Biochemist: The target is an endonuclease domain-containing protein from Alphaproteobacteria: MRQTQSVAETVLWERLRRNQLNGWGFRRQAPLGGYVVDFLCHKPALIVEVDGAAHDDEEQKTFDAARTAKLEELGYLVIRVREHVVRDGVEHVLAWVARVGALVLETKFVPVLLRRMDSVPLP

The starting nanobody, numbered sequentially along its chain, is: DVQLVESGGGLVQAGGSLGLSCAASGTISRIFFMGWYRQAPGKQREMVATSNKGGGTYYADSAKGRFTISRDNAKNTVYLQMNSLKPEDTAVYYCNYLVRLPSGYIKEYWGQGTQVTVSS

Predicted starting complex, target first:
Amino acid sequence: MRQTQSVAETVLWERLRRNQLNGWGFRRQAPLGGYVVDFLCHKPALIVEVDGAAHDDEEQKTFDAARTAKLEELGYLVIRVREHVVRDGVEHVLAWVARVGALVLETKFVPVLLRRMDSVPLP
Amino acid sequence: DVQLVESGGGLVQAGGSLGLSCAASGTISRIFFMGWYRQAPGKQREMVATSNKGGGTYYADSAKGRFTISRDNAKNTVYLQMNSLKPEDTAVYYCNYLVRLPSGYIKEYWGQGTQVTVSS
Repeated sequence: MRQTQSVAETVLWERLRRNQLNGWGFRRQAPLGGYVVDFLCHKPALIVEVDGAAHDDEEQKTFDAARTAKLEELGYLVIRVREHVVRDGVEHVLAWVARVGALVLETKFVPVLLRRMDSVPLP
Repeated sequence: DVQLVESGGGLVQAGGSLGLSCAASGTISRIFFMGWYRQAPGKQREMVATSNKGGGTYYADSAKGRFTISRDNAKNTVYLQMNSLKPEDTAVYYCNYLVRLPSGYIKEYWGQGTQVTVSS
């Protein structure tokens, strides 16, 4: 079960690493806001989380709204993707991440933390 | 599921004004972006204006100074006020929402489009 989640995360990481997706700098297992997130990108401000479905982790299937709200308060858009979708169709996952990231960039979306620290309104 | 309902299109003379609106129905946990795109015959769909959750707005160069995007968060509704319209503004206008559903997944929705025709 744990190896199954690791496999899906590995499949996705092999496609995100080294700026392969649109030149975007993803980091794996990154600390943010008191959490560790699967994949973090600062520009566009994205988090990608692989949603596992292990039998021993039935409670982990429940959407963690509080964690997501906290990460989004920091200005990151949290994309959840199902493990089997990553394993069976990683190209679809990459296309979706690219689409959402493009929307973030088009709107000049700036993480809330950077806006508060700079006290500069968006252009 | 979510449904977008657009209104406000029509025929207007060059130099005139139109207001568009787009309301989202259904259960939405959070709206990240509300925006307007347009597609003229034979051209690709292009962004016109967007409004993000933090209140930031962005306009395409062709829209700056003439178009104003606004939103009513209580009604999950986005508006586009179009002034000083030109024949090249003729297109089908689509509203676009990026939202988080109660399931926690993010989904993109498009309206069916409303025709704006600007006569010379």

Structural biologist: All structures and outcomes here come from computational predictions assessed at the interface, not from measurements.

Biochemist: Is the candidate with Phe32 to Ile and Tyr105 to Asp a stronger predicted binder?

Structural biologist: No, far weaker, with no reliable pose. In CDR1, Phe32 rests against target Glu72 and Leu77. In CDR3, Tyr105 hydrogen-bonds to target Asp51 and Arg82. Both rings disappear, and aspartate may repel Asp51. The starting design remains the reference.

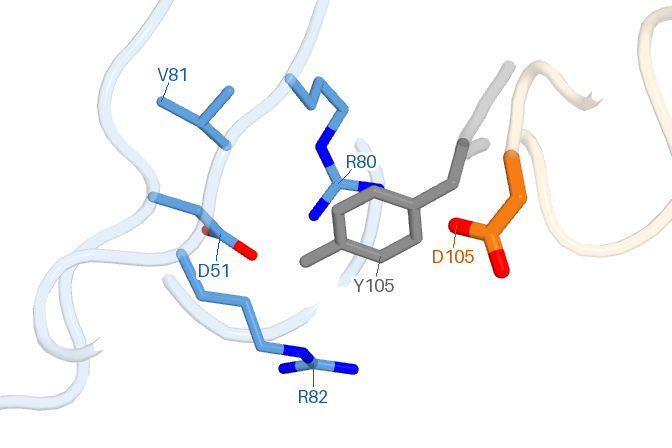
Tyr105 to Asp near target Asp51, Arg80 and Arg82, with the old side chain gray, the new orange and the target blue. Here and below, any dashes link polar atoms that lie close in one sampled model; the description keeps to bonds found in a majority of the models.

Biochemist: Might Arg100 to Tyr with Glu108 to Tyr weaken predicted binding?

Structural biologist: Yes, greatly, and the pose becomes uncertain. These CDR3 residues form salt bridges, Arg100 with target Glu72 and Glu108 with target Arg99. Neutral tyrosines can replace neither charge.

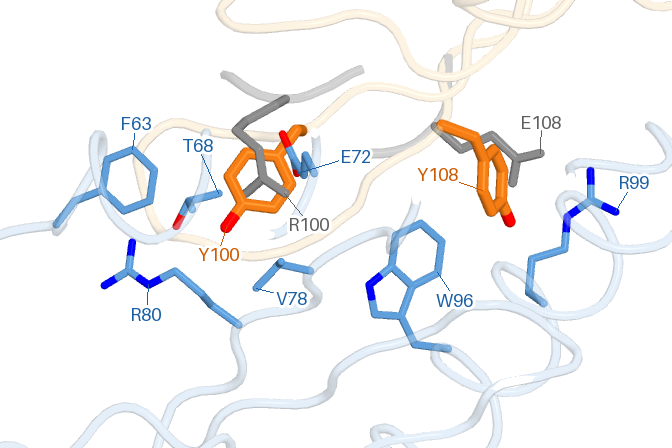
Arg100 to Tyr and Glu108 to Tyr near target Glu72, Trp96 and Arg99.

Biochemist: Your verdict on Gly56 to Phe with Ser103 to Arg: tighter, looser or the same?

Structural biologist: Predicted far looser, without a dependable pose. Gly56 in CDR2 has no steady contact, while Ser103 in CDR3 makes a backbone hydrogen bond to target Arg80. A ring may crowd CDR2, or the arginines may repel.

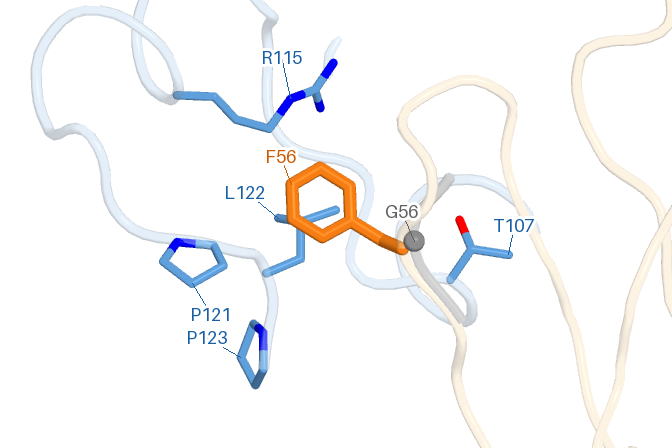
Gly56 to Phe near target Thr107, Arg115 and Pro121.

Biochemist: Does Gly56 to Val with Glu108 to Val strengthen predicted binding?

Structural biologist: No, it is far weaker, and the placement is unclear. Valine cannot keep Glu108's salt bridge to target Arg99, and may also restrict the backbone at position 56.

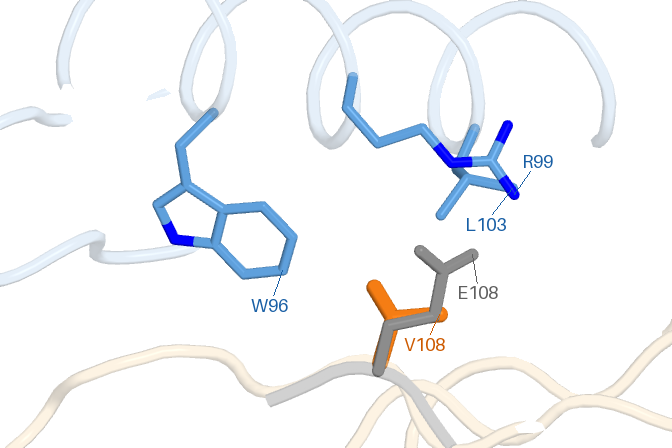
Glu108 to Val near target Trp96, Arg99 and Leu103.

Biochemist: I wonder whether Phe32 to Tyr with Phe33 to Leu weakens it.

Structural biologist: It is predicted stronger, in fact, and becomes the reference. Tyr32 keeps the ring's contacts, adds a hydrogen bond to target Glu72 and reaches target Phe109. Leu33 retains target Leu103, trading Val104 for Thr107 and Phe109. The hydroxyl plausibly helps, but neither substitution appears alone.

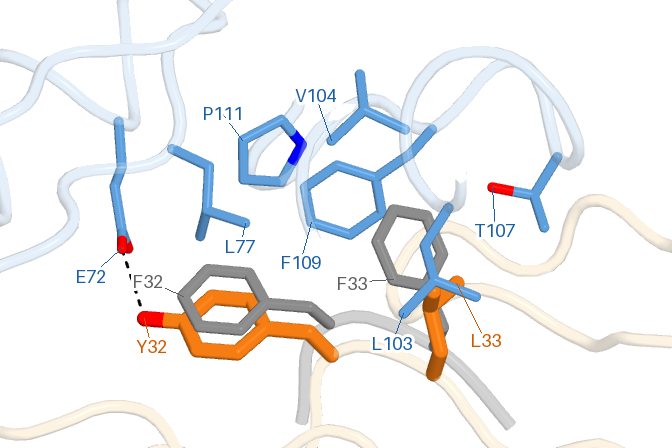
Phe32 to Tyr and Phe33 to Leu near target Glu72, Leu77, Leu103 and Phe109.

Biochemist: What is the verdict on Arg30 to Ile with Gly104 to Thr?

Structural biologist: Looser in the prediction. Arg30 in CDR1 forms a salt bridge with target Glu72, which isoleucine only grazes. Thr104 in CDR3 meets target Ala65, where glycine merely brushed Arg80. The lost charge pair probably outweighs the gains.

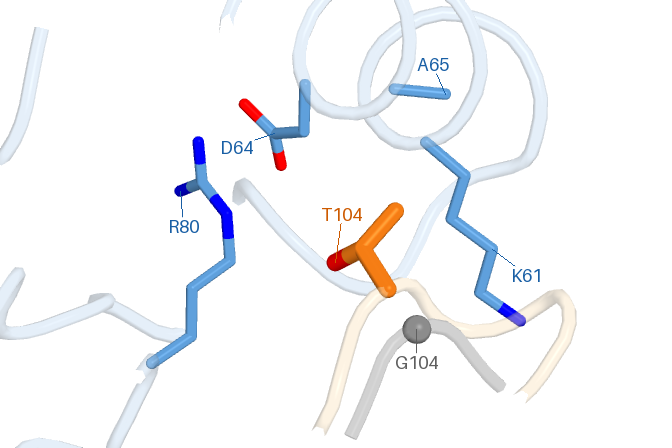
Gly104 to Thr near target Asp64, Ala65 and Arg80.

Biochemist: Is Leu33 back to Phe, with Lys53 to Asn, expected to bind more strongly?

Structural biologist: Yes, and this becomes the reference. Phe33 gives up target Thr107 but adds Leu77 and Val104 to Leu103 and Phe109, a greasy patch suited to a ring. Asn53 in CDR2 touches target Phe109, where lysine had no steady partner. The binder's Asn52 and Tyr37 also gain hydrogen bonds, to target Thr107's backbone and Arg99 respectively.

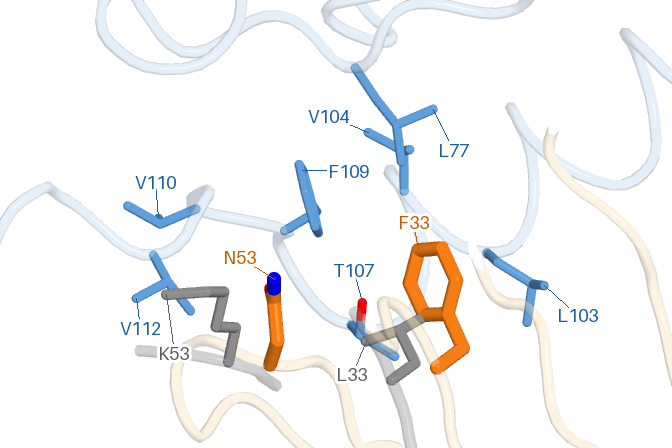
Leu33 to Phe and Lys53 to Asn near target Leu77, Leu103, Val104 and Phe109.

Biochemist: Would Thr50 to Ser with Arg100 to Met be weaker?

Structural biologist: Yes, much weaker as modelled. Lacking threonine's methyl, Ser50 in CDR2 hardly reaches target Thr107. Met100 only skims target Arg80, losing arginine's salt bridge to Glu72 and hydrogen bond to the Val78 backbone.

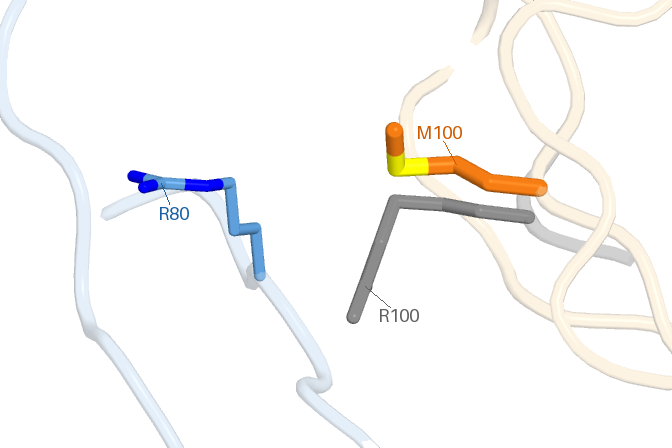
Arg100 to Met near target Arg80.

Biochemist: Tighter, looser or the same for Gly56 to Asn with Leu98 to Asn?

Structural biologist: Predicted far looser, with no trustworthy pose. Leu98 in CDR3 lies against target Trp96 and Leu103, hydrophobic neighbours that probably suit an amide poorly. Gly56 only brushes target Thr107, though replacing it may also matter.

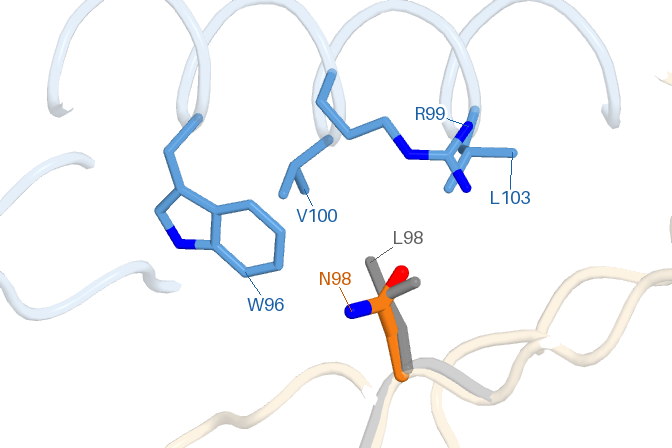
Leu98 to Asn near target Trp96, Val100 and Leu103.

Biochemist: Is Asn53 to Ala with Tyr58 to Lys stronger?

Structural biologist: No, it is predicted weaker. Alanine scarcely reaches target Phe109. Tyr58 in CDR2 covers target Glu106 and Thr107, whereas lysine keeps only Glu106. The binder's Thr50 and Leu98 lose contacts too, suggesting looser packing overall.

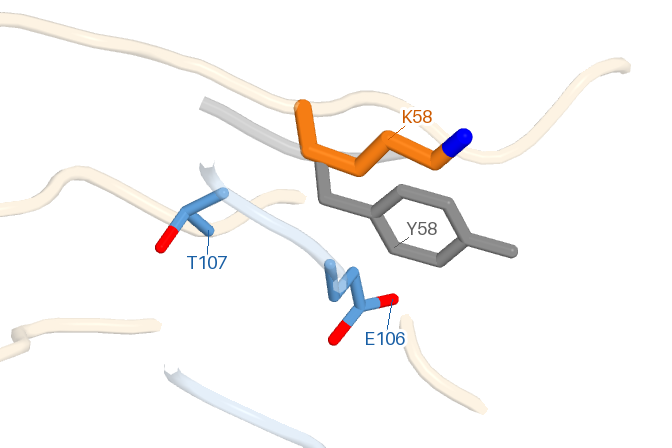
Tyr58 to Lys near target Glu106 and Thr107.

Biochemist: Could Pro102 to Arg with Ser103 to Asp weaken it?

Structural biologist: Predicted binding is about equivalent, so the reference stays. Neither new CDR3 residue holds a steady contact, and nor does the original proline. Ser103's backbone hydrogen bond to target Arg80 disappears, so it seems dispensable.

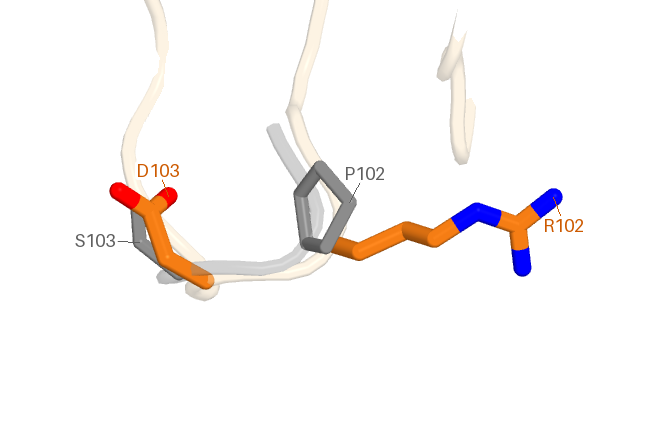
Pro102 to Arg and Ser103 to Asp, with no target residue close enough to draw.

Biochemist: And the verdict on Tyr58 to Arg with Ile106 to Leu?

Structural biologist: About the same in the prediction, so neither is kept. Arg58 retains tyrosine's partners and hydrogen-bonds to target Glu106's backbone, but sits near the like-charged target Lys108. Leu106 in CDR3 keeps target Leu77 and trades Trp96 for Ile79, while the binder's Phe33 loses some packing. Gains and losses may cancel.

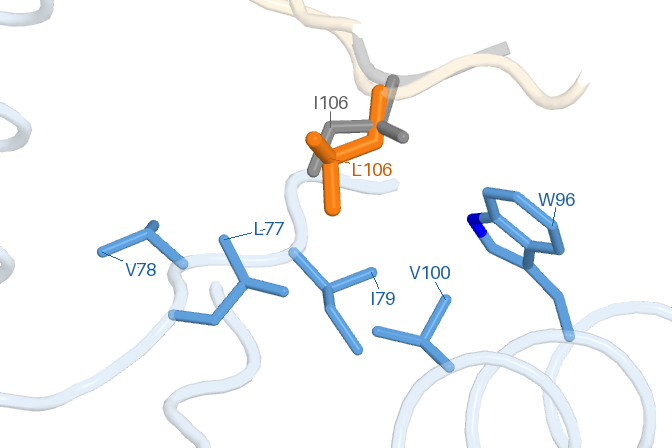
Ile106 to Leu near target Leu77, Ile79 and Trp96.

Biochemist: Does Thr50 to Trp with Tyr58 to Asn bind more strongly?

Structural biologist: No, the prediction is weaker. Tryptophan contacts target Thr107 as threonine does, gaining no new partner. Asn58 loses target Glu106 and Thr107, probably because it is too short, and the binder's Phe33 loses target Phe109.

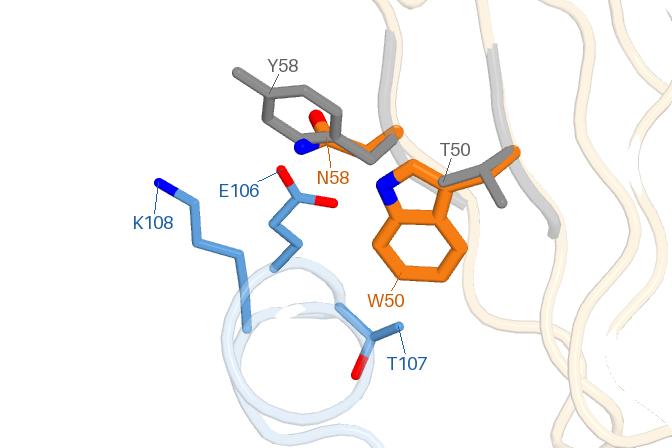
Thr50 to Trp and Tyr58 to Asn near target Glu106, Thr107 and Lys108.

Biochemist: Might Leu98 to Ile with Ile106 to Leu be weaker?

Structural biologist: It is actually predicted stronger, and becomes the reference. Ile98 keeps target Trp96 but leaves Leu103. Leu106 also keeps Trp96, exchanging target Leu77 for Ile79. The new branching may fit better around the tryptophan, though the contacts alone don't explain the gain.

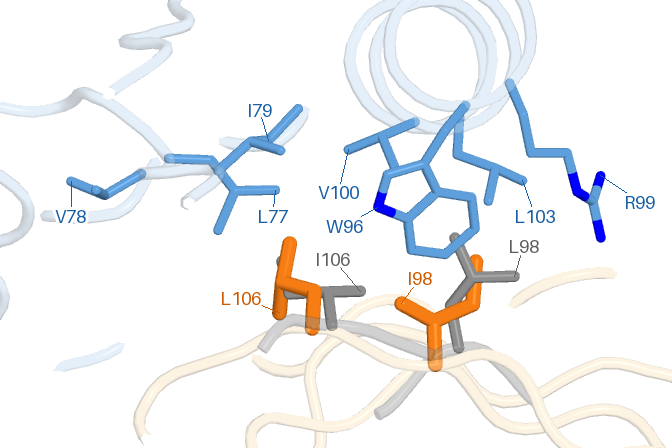
Leu98 to Ile and Ile106 to Leu near target Ile79, Trp96 and Leu103.

Biochemist: Your call on Asn52 to Asp with Tyr105 to Arg?

Structural biologist: Far looser as predicted, with an unresolved pose. Asn52 in CDR2 hydrogen-bonds to target Thr107 and its backbone, and aspartate lacks the amide's donor. Tyr105 bonds to target Asp51 and lies along Arg80, Val81 and Arg82, where another positive charge may be unwelcome.

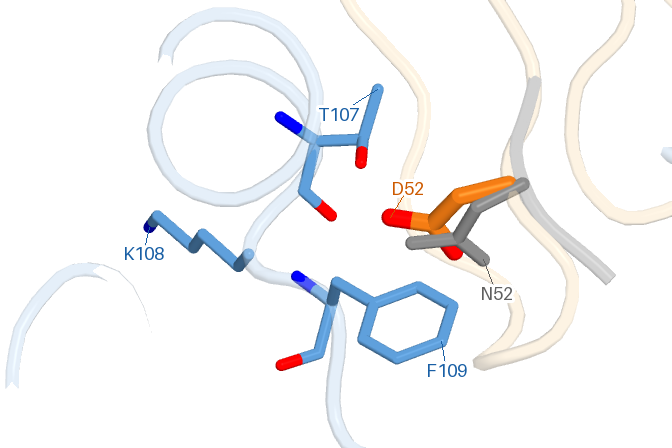
Asn52 to Asp near target Thr107, Lys108 and Phe109.

Biochemist: Is Asn52 to Thr with Ile98 to Lys stronger?

Structural biologist: No, it is predicted far weaker and cannot be placed reliably. Threonine may be too short for Asn52's bonds to target Thr107. Lysine would put a charge against target Trp96, near Arg99.

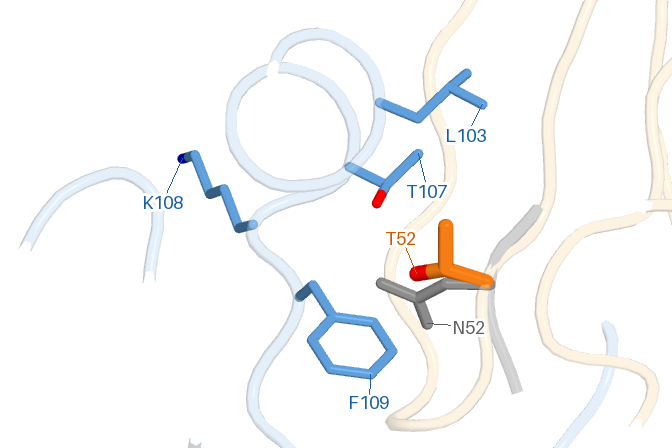
Asn52 to Thr near target Leu103, Thr107 and Phe109.

Biochemist: Would Asn53 to Ile with Lys107 to Ala weaken it?

Structural biologist: Predicted binding is about equal, so the reference stays. Isoleucine rests on target Phe109, which Asn53 now only grazes. At CDR3 position 107, lysine and alanine alike just brush target Trp96. Both positions look peripheral.

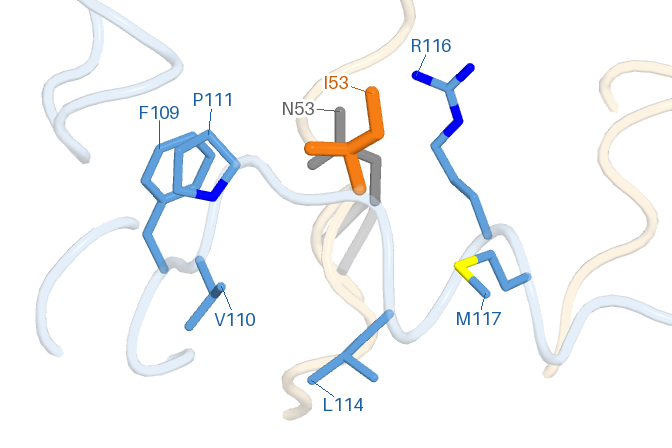
Asn53 to Ile near target Phe109, Val110 and Pro111.

Biochemist: Which design is best overall?

Structural biologist: The one carrying Phe32 to Tyr, Lys53 to Asn, Leu98 to Ile and Ile106 to Leu. It has a confidently modelled interface and is predicted to bind far better than the start: DVQLVESGGGLVQAGGSLGLSCAASGTISRIYFMGWYRQAPGKQREMVATSNNGGGTYYADSAKGRFTISRDNAKNTVYLQMNSLKPEDTAVYYCNYIVRLPSGYLKEYWGQGTQVTVSS

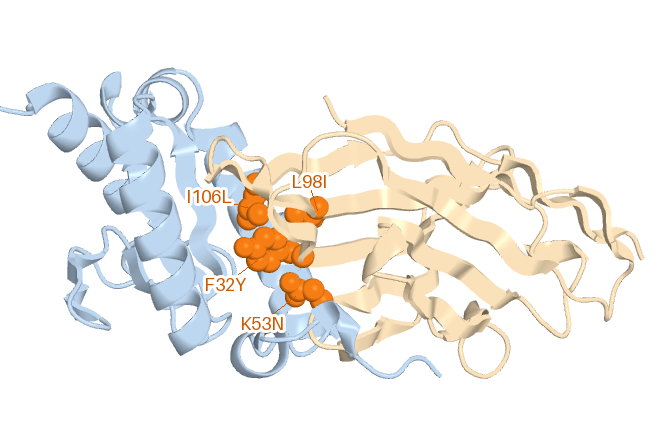
The final complex, with the target pale blue, the binder pale orange and substituted side chains as orange spheres.

Biochemist: What does this target want from a binder?

Structural biologist: The predictions favor a hydrophobic centre edged with matched polar groups. The binder's Tyr32 and Phe33 cover the patch around target Leu77, Leu103 and Phe109, with Tyr32 bonding to Glu72. Branched aliphatic residues at binder positions 98 and 106 flank target Trp96.

Around these, the predictions favor Arg100 paired with target Glu72, Glu108 with target Arg99, and Tyr105 bonded to target Asp51. CDR2 meets target Glu106 and Thr107 through Thr50, the Asn52 amide and a large side chain at 58.

They disfavor removing those salt bridges or Arg30, putting charge at 52 or 105, making 98 polar, and perhaps replacing Gly56. Binder positions 53, 102, 103 and 107 tolerate some changes. Because the substitutions come in pairs, each single-position preference remains an inference.